# Side-chain preferences of a minibinder against a Streptomyces CobW/HypB/UreG protein

The target was a CobW/HypB/UreG nucleotide-binding domain-containing protein from Streptomyces, possibly a single domain of it. Its largely helical site comprised a patch of leucines bordered by acidic residues.

Target sequence: MQVHELSVAIVGGLHADARKAAVARLLADVPGSVALHHDLATAVAGTVVRTVSDAGGILSAGEAPLVNDCACCALREDLVPELRRLADAGQARLAIVELWDSVEPKAMAEVVTAGGLTVTGVLTAVDPALLLPYLGNGDDLAERGLAAAATDQRTVADTFARQLEYATVLALVDSPDADDEDRELLAQLHPTARQDSTSRPPTRPSTRRARCCRPRPTRTACPPSCGTGAAPSTRNGCTRRWRT

Starting minibinder, 94 residues: GLSRRRILELTLHNLAFLSNEMVINNDALSEEEKVRKYKMHKKIMVVVYSDLKMHLEEGKSLDELREAAKAKLGEENDEFINRSYDEAKKVLGL

In silico complex, binder last:
Amino acid sequence: MQVHELSVAIVGGLHADARKAAVARLLADVPGSVALHHDLATAVAGTVVRTVSDAGGILSAGEAPLVNDCACCALREDLVPELRRLADAGQARLAIVELWDSVEPKAMAEVVTAGGLTVTGVLTAVDPALLLPYLGNGDDLAERGLAAAATDQRTVADTFARQLEYATVLALVDSPDADDEDRELLAQLHPTARQDSTSRPPTRPSTRRARCCRPRPTRTACPPSCGTGAAPSTRNGCTRRWRT
Amino acid sequence: GLSRRRILELTLHNLAFLSNEMVINNDALSEEEKVRKYKMHKKIMVVVYSDLKMHLEEGKSLDELREAAKAKLGEENDEFINRSYDEAKKVLGL
């Protein structure tokens, strides 16, 4: 079977500015690359907007209708056809699949591979200053506007941990707020994973994502992690209950 | 069971959650106290992570390493230190 020579690199992570910087760096550094992004935030308007971009800007845009009121299902149905269209056009050598905030790389790598395409890299973008705040954030994704479907019950912390776990490369952004402990923990976190630090500051993102930057300080409300009758969960299915 | 990498990841995840609850979400602390305690908690996490690696790679006793850390870092840190090494033991099934 003759297959077009289109490689796929997956770039994900809840740290949106770091993710966009990683994609921009790949577009700048890899001739013949394009980025494909499905924005699940647009699902409130009834569709998932997709864009294809190169280093010079947007090349095309389209929409994927929701399937059973599910944005991640729309992504799953749209992703492989778009990658195959890019492969059949023969113009691109690398498709950078930029995953929306809470989309997990394992599921998408499986979708791409099942579609007959080759995944050559799985990167999770990380702002080192946000490593521990996100790993310790037991908020539901839904509370942060980051749910991938109406029934999404994942937390910020568990989602970020799975994004880190599956990646073979951690793409680090320069972070003036990171300290030595942040960097040391990140260097030790995946001793077999490669860490690809960018020396170039992000050139495109100018907007911070306030929803998932830090656990909420509260002076008047119970933190979400204590107010639902459940502590943030552990991976072994045990719920740790600090206040009950 | 779990790979060495997974043990380290899960332990750090649990320590980050524990520190978030004890410091960031602790309304009894002023913002200045939160900054200071969180910085100390990060130093402790670095120590626990390194000690867990020594346990996995060299068989060093986590109980002895915990007591060494407590001796170095002052009694005000005993609660987080004790709980951090307990989290590491839980992940290991000890």

The binder's first two helices covered target Leu132, Leu135, Leu185 and Leu189. Helix 1 also faced target Asp158 and Glu165, and helix 2 faced Asp179, Glu181 and Asp182. All structures and binding outcomes were computed, and none was measured. Each trial altered the best design so far, termed the working design, and mutations were carried forward only when the variant improved on it.

## 1. R6N + L10F

The predicted grip of the R6N + L10F variant neither tightened nor loosened. In helix 1, Asn6 replaced the salt bridge from Arg6 to target Glu165 with a hydrogen bond, while Phe10 only grazed the target. The salt bridge therefore appeared replaceable.

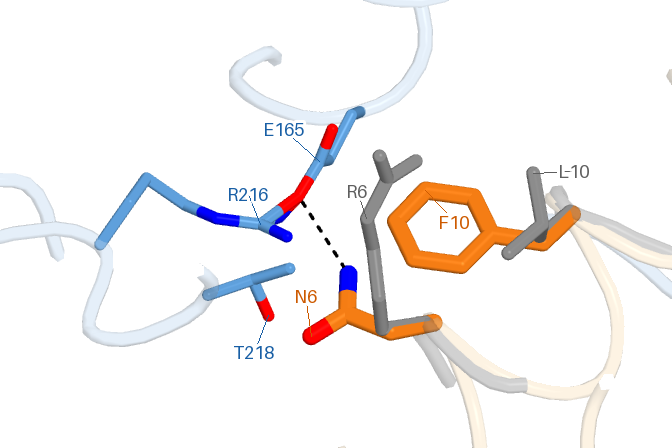
R6N + L10F near target Glu165 and Arg216, with the old binder overlaid on the new pose (old side chains gray, new orange, target residues blue). In every panel, a dashed line is a polar contact in that particular model; a bond that most other predictions lack is treated as absent in the text.

## 2. L12F + K39G

Against the working design, L12F + K39G was predicted to be far worse. Binder Phe12 kept the leucine contacts of Leu12 and reached target Leu131, but the pose shifted and binder Tyr49 left target Leu185. In helix 2, Gly39 lost the salt bridges to target Asp179 and Glu181. Either crowding or lost charge could have been responsible.

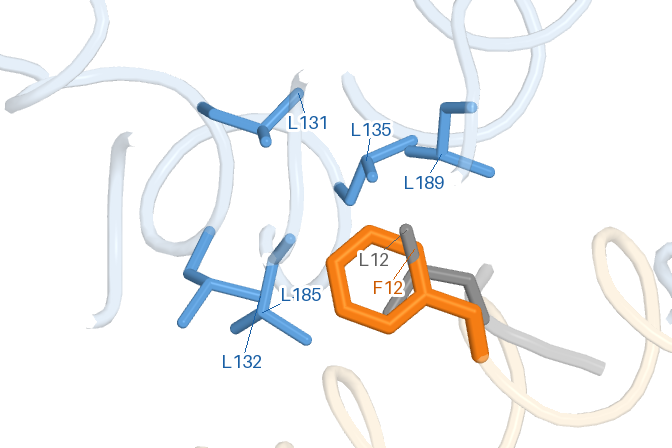
L12F among target Leu131, Leu132, Leu135, Leu185 and Leu189.

## 3. F17I + K42Y

Computed affinity fell sharply with F17I + K42Y, and the binder could not be placed reliably. Its Phe17 had rested on target Gly136, while Lys42 had lain against target Leu132 and paired with Asp179 and Asp182. Losing a positive charge among these acids was a plausible cause, although neither mutation was isolated.

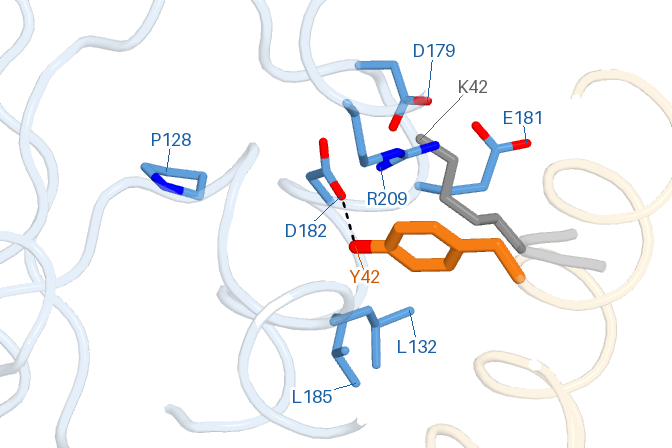
K42Y near target Leu132, Asp179, Glu181 and Asp182.

## 4. N14T + E21M + R83M

With N14T + E21M + R83M on the binder, predicted binding stayed level. Position 14 exchanged a glancing contact with target Arg240 for one with Trp242. Positions 21 and 83, in helices 1 and 4, made no lasting contact before or after, consistent with peripheral roles.

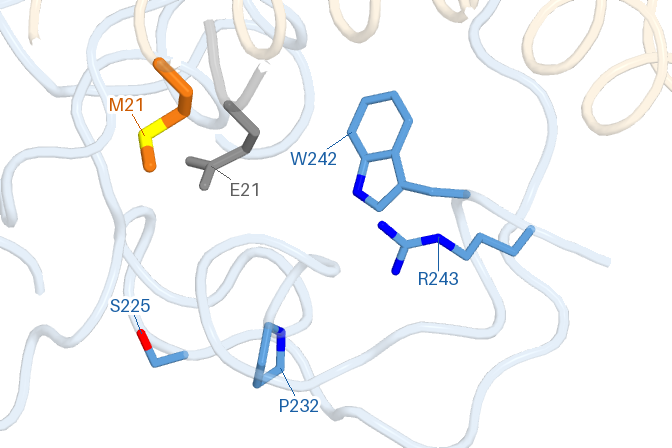
E21M with target Ser225, Pro232, Trp242 and Arg243.

## 5. R6Y + K43Y

Modelled binding by the R6Y + K43Y variant trailed far behind the working design. Both salt bridges disappeared: binder Tyr6 still lay against target Glu165, but Tyr43 scarcely reached target Glu181. Since Asn6 had been tolerated, the loss of Lys43 seemed the likelier cause, though bulk at position 6 may also have mattered.

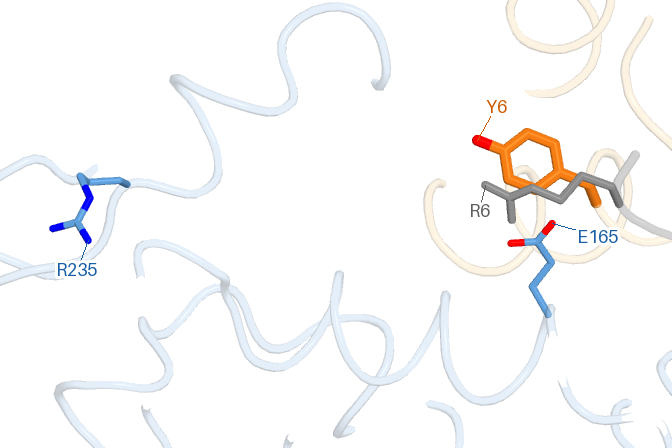
R6Y with target Glu165 and Arg235.

## 6. N26D + K42N + V46R

The predicted grip loosened greatly with N26D + K42N + V46R, and no dependable pose emerged. Binder Asn26, in a loop, had made no stable contact. The likelier causes were removal of Lys42 from its acidic partners and replacement of compact Val46, which had fitted against target Glu181, Glu184 and Leu185, with a long charged chain.

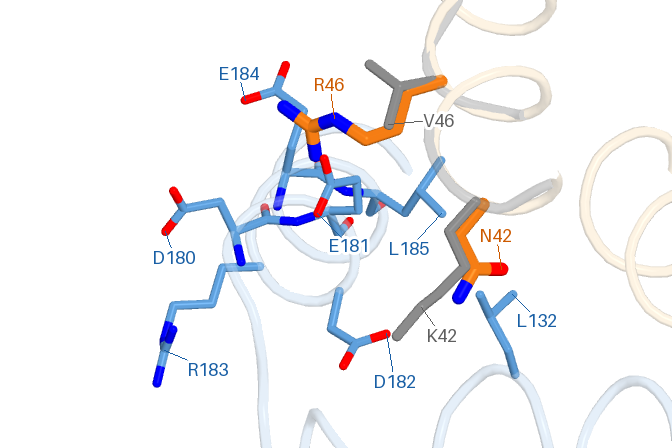
V46R + K42N overlaid on the earlier pose, near target Leu132, Glu181, Asp182 and Leu185.

## 7. H13Q + M45I

H13Q + M45I was predicted to bind better and became the working design. Binder His13 had leaned on target Asp158, whereas Gln13 lightly touched Leu135, Ala157, Asp158 and Ala161. In helix 2, position 45 moved from target Leu132 to Leu185. Branched isoleucine may have fitted the leucine patch better, or flexible glutamine its polar edge, but their contributions were not separated.

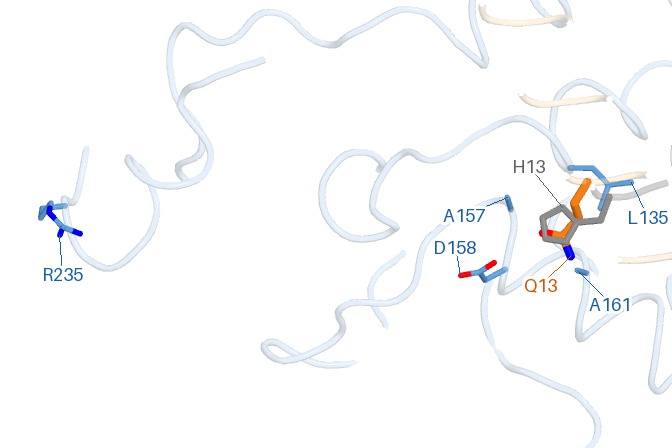
H13Q beside target Leu135, Ala157, Asp158 and Ala161.

## 8. A16Y + K42Y + K53T

Expected affinity dropped steeply with A16Y + K42Y + K53T, and the bound arrangement was uncertain. Binder Ala16 had sat against target Leu135, where tyrosine may not have fitted, while Lys53 had only brushed target Gln188. Loss of Lys42 again accompanied a large decline, implicating it without proving its role.

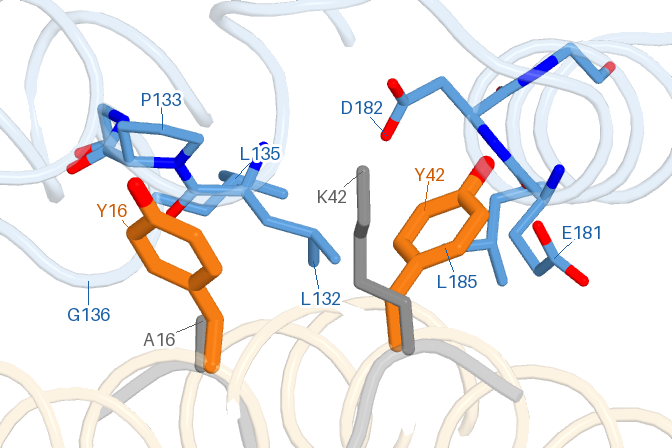
K42Y + A16Y overlaid on the earlier pose, near target Leu132, Leu135, Glu181 and Asp182.

## 9. F17N + I24Y

Placing F17N + I24Y on the binder left predicted binding about the same. Phe17 had covered target Gly136, Asn137, Gly138 and Ala157. Asn17 retained only Gly136 but hydrogen-bonded to its backbone, perhaps compensating. Further along helix 1, Tyr24 gave up the contact with target Ala210.

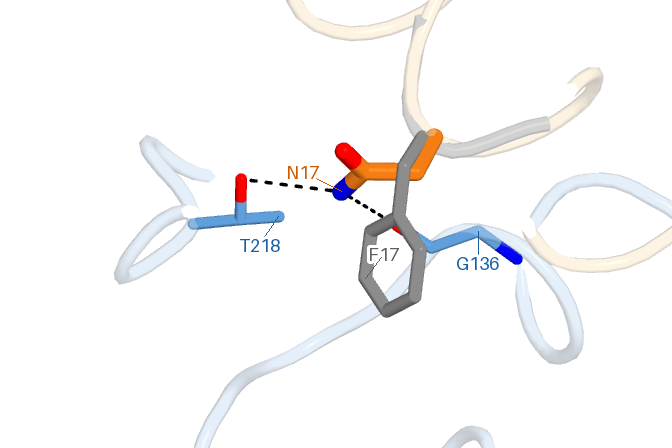
F17N with target Gly136 and Thr218, the old binder overlaid on the new pose.

## 10. L12W + F17T

Computed binding by the L12W + F17T variant fell far short of the working design. Binder Trp12 lost target Leu189, Thr17 only skimmed target Leu135 and Gly136, and binder Ile45 parted from target Leu185. Because position 17 had accepted a small polar residue, the result suggested that a large ring at position 12 disturbed the leucine packing.

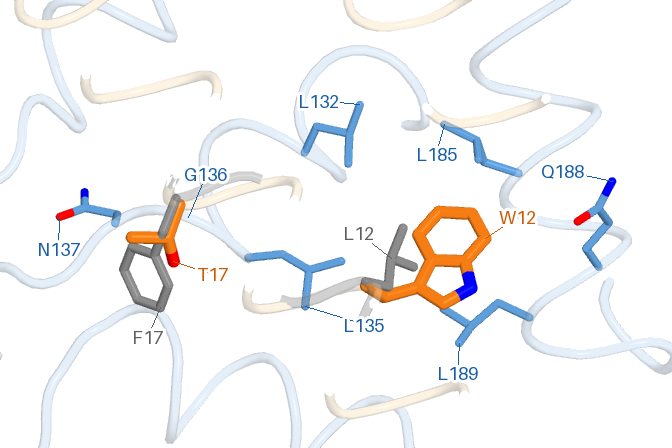
L12W + F17T near target Leu132, Leu135, Gly136, Leu185 and Leu189.

## 11. Y49M + L73F

The modelled grip tightened with Y49M + L73F, and both mutations were carried forward. In helix 2, Tyr49 had contacted target Leu185, Gln188 and Leu189, whereas Met49 kept only Leu185. Position 73, in helix 3, had no stable target contact in either design. The contacts did not explain the gain.

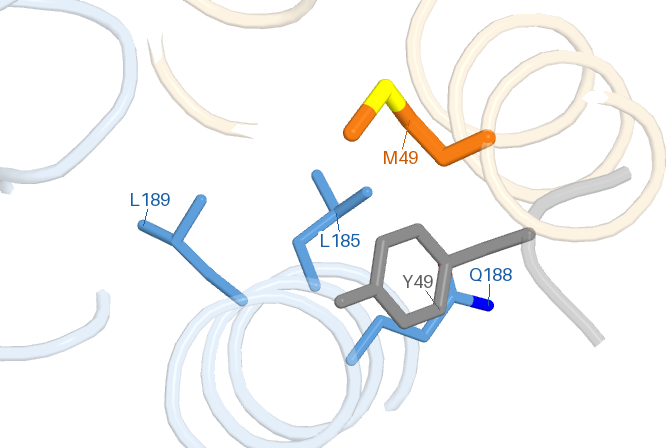
Y49M beside target Leu185, Gln188 and Leu189.

## 12. F17K + E21K

F17K + E21K was predicted to be roughly equivalent to the working design. Binder Lys17 stayed against target Gly136 and formed a salt bridge with Asp158, possibly offsetting the loss of the ring's broader packing. Position 21 remained unengaged.

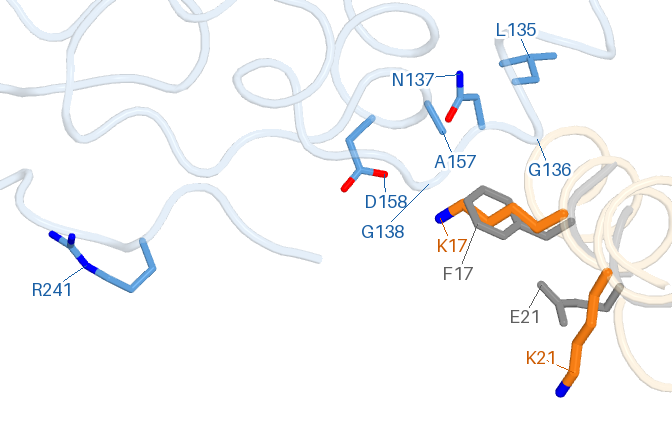
F17K + E21K with target Gly136, Asn137, Gly138, Ala157 and Asp158.

## 13. R5E + E21D

Computed affinity was essentially flat with R5E + E21D. Binder Arg5 had packed and hydrogen-bonded against target His190, while neither Glu5 nor Asp21 found a steady partner. Tolerance of this charge reversal suggested that the contact contributed little.

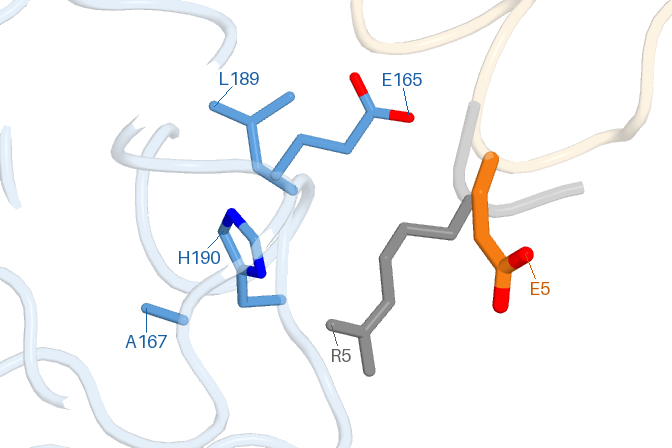
R5E with target Glu165, Ala167, Leu189 and His190.

## 14. N14R + F17K

With N14R + F17K on the binder, predicted binding held steady. Lys17 again paired with target Asp158, and position 14 stayed out of contact. As in trial 12, exchanging aromatic packing for a salt bridge appeared to be an even trade.

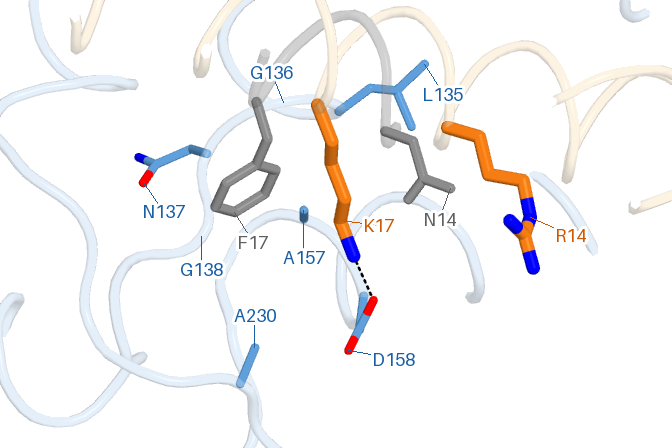
F17K + N14R with target Leu135, Gly136, Ala157 and Asp158.

## 15. N14S + E87S

Modelled binding by the N14S + E87S variant resembled that of the working design. Neither binder position, in helices 1 and 4 respectively, engaged the target before or after, which probably explained the tolerance.

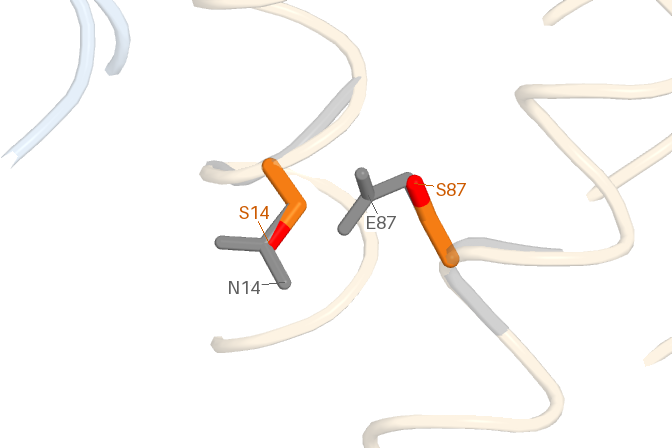
N14S + E87S, the old binder overlaid on the new pose, with no target residue near enough to draw.

## 16. E21K + S50R

The expected grip was little changed by E21K + S50R. In helix 2, Arg50 replaced a faint contact with target Gln188 by a salt bridge to Glu184, while binder Lys21 had no partner. An ion pair at the rim may have gained little over contact with water.

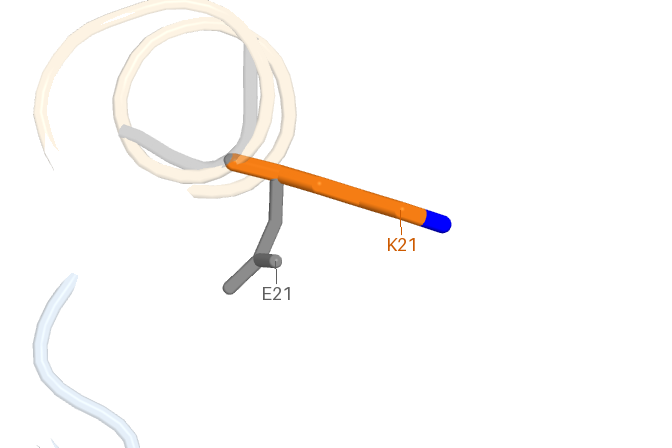
E21K, the old binder overlaid on the new pose, with no target residue near enough to draw.

## 17. E9I + F17T + E21D

E9I + F17T + E21D was predicted to bind better than the working design and replaced it. Binder Glu9 had held a negative charge close to target Glu165, whereas Ile9 nestled against Ala161, Leu164 and Glu165. Binder Thr17 made only light contacts, Asp21 made no stable one, and Lys53 gained a hydrogen bond to the target's Gln188 backbone. Replacing repulsion with nonpolar packing was the most plausible explanation, although E9I was never tested alone.

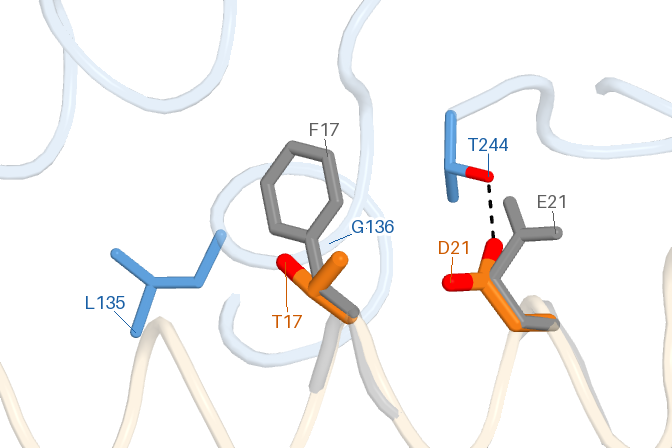
F17T + E21D with target Leu135, Gly136 and Thr244, the old binder overlaid on the new pose.

## The best design and the preferences of the target

The best design was the variant from trial 17, which carried E9I + H13Q + F17T + E21D + M45I + Y49M + L73F. It was predicted to bind far better than the start, with a confidently modelled interface.

Final sequence: GLSRRRILILTLQNLATLSNDMVINNDALSEEEKVRKYKMHKKIIVVVMSDLKMHLEEGKSLDELREAAKAKFGEENDEFINRSYDEAKKVLGL

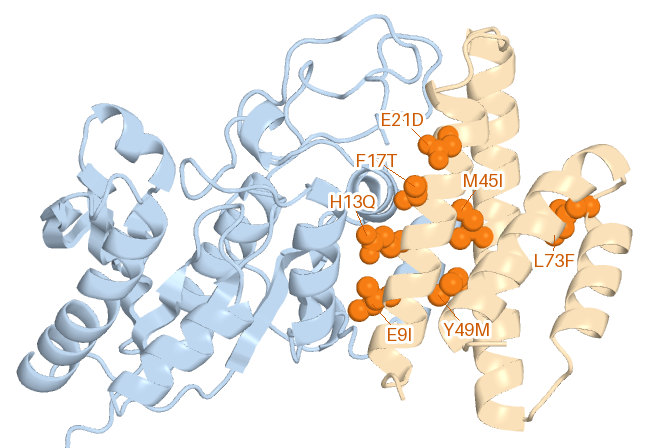
The final complex, with the target pale blue, the binder pale orange and side chains differing from the start as orange spheres.

The predictions favored aliphatic side chains over and beside the target's leucine patch: Ile9, Leu12 and Ala16 in binder helix 1, and Ile45, Val46 and Met49 in helix 2. They also favored keeping positive charge opposite target Asp179, Glu181 and Asp182, most consistently binder Lys42 and probably Lys43. Polar residues lined the rim, where binder Gln13 hydrogen-bonded to target Asp158, and binder Asn20 and Lys53 to the backbones of target Gly136 and Gln188, respectively. Binder positions 14, 17 and 21 accepted varied side chains, and new peripheral salt bridges brought no evident gain.

The predictions disfavored variants with aromatic bulk at binder positions 12 or 16, arginine at 46, or loss of lysine at 39, 42 or 43, and suggested avoiding an acid at position 9 beside target Glu165. Because every trial combined mutations, these preferences for individual positions remained inferences.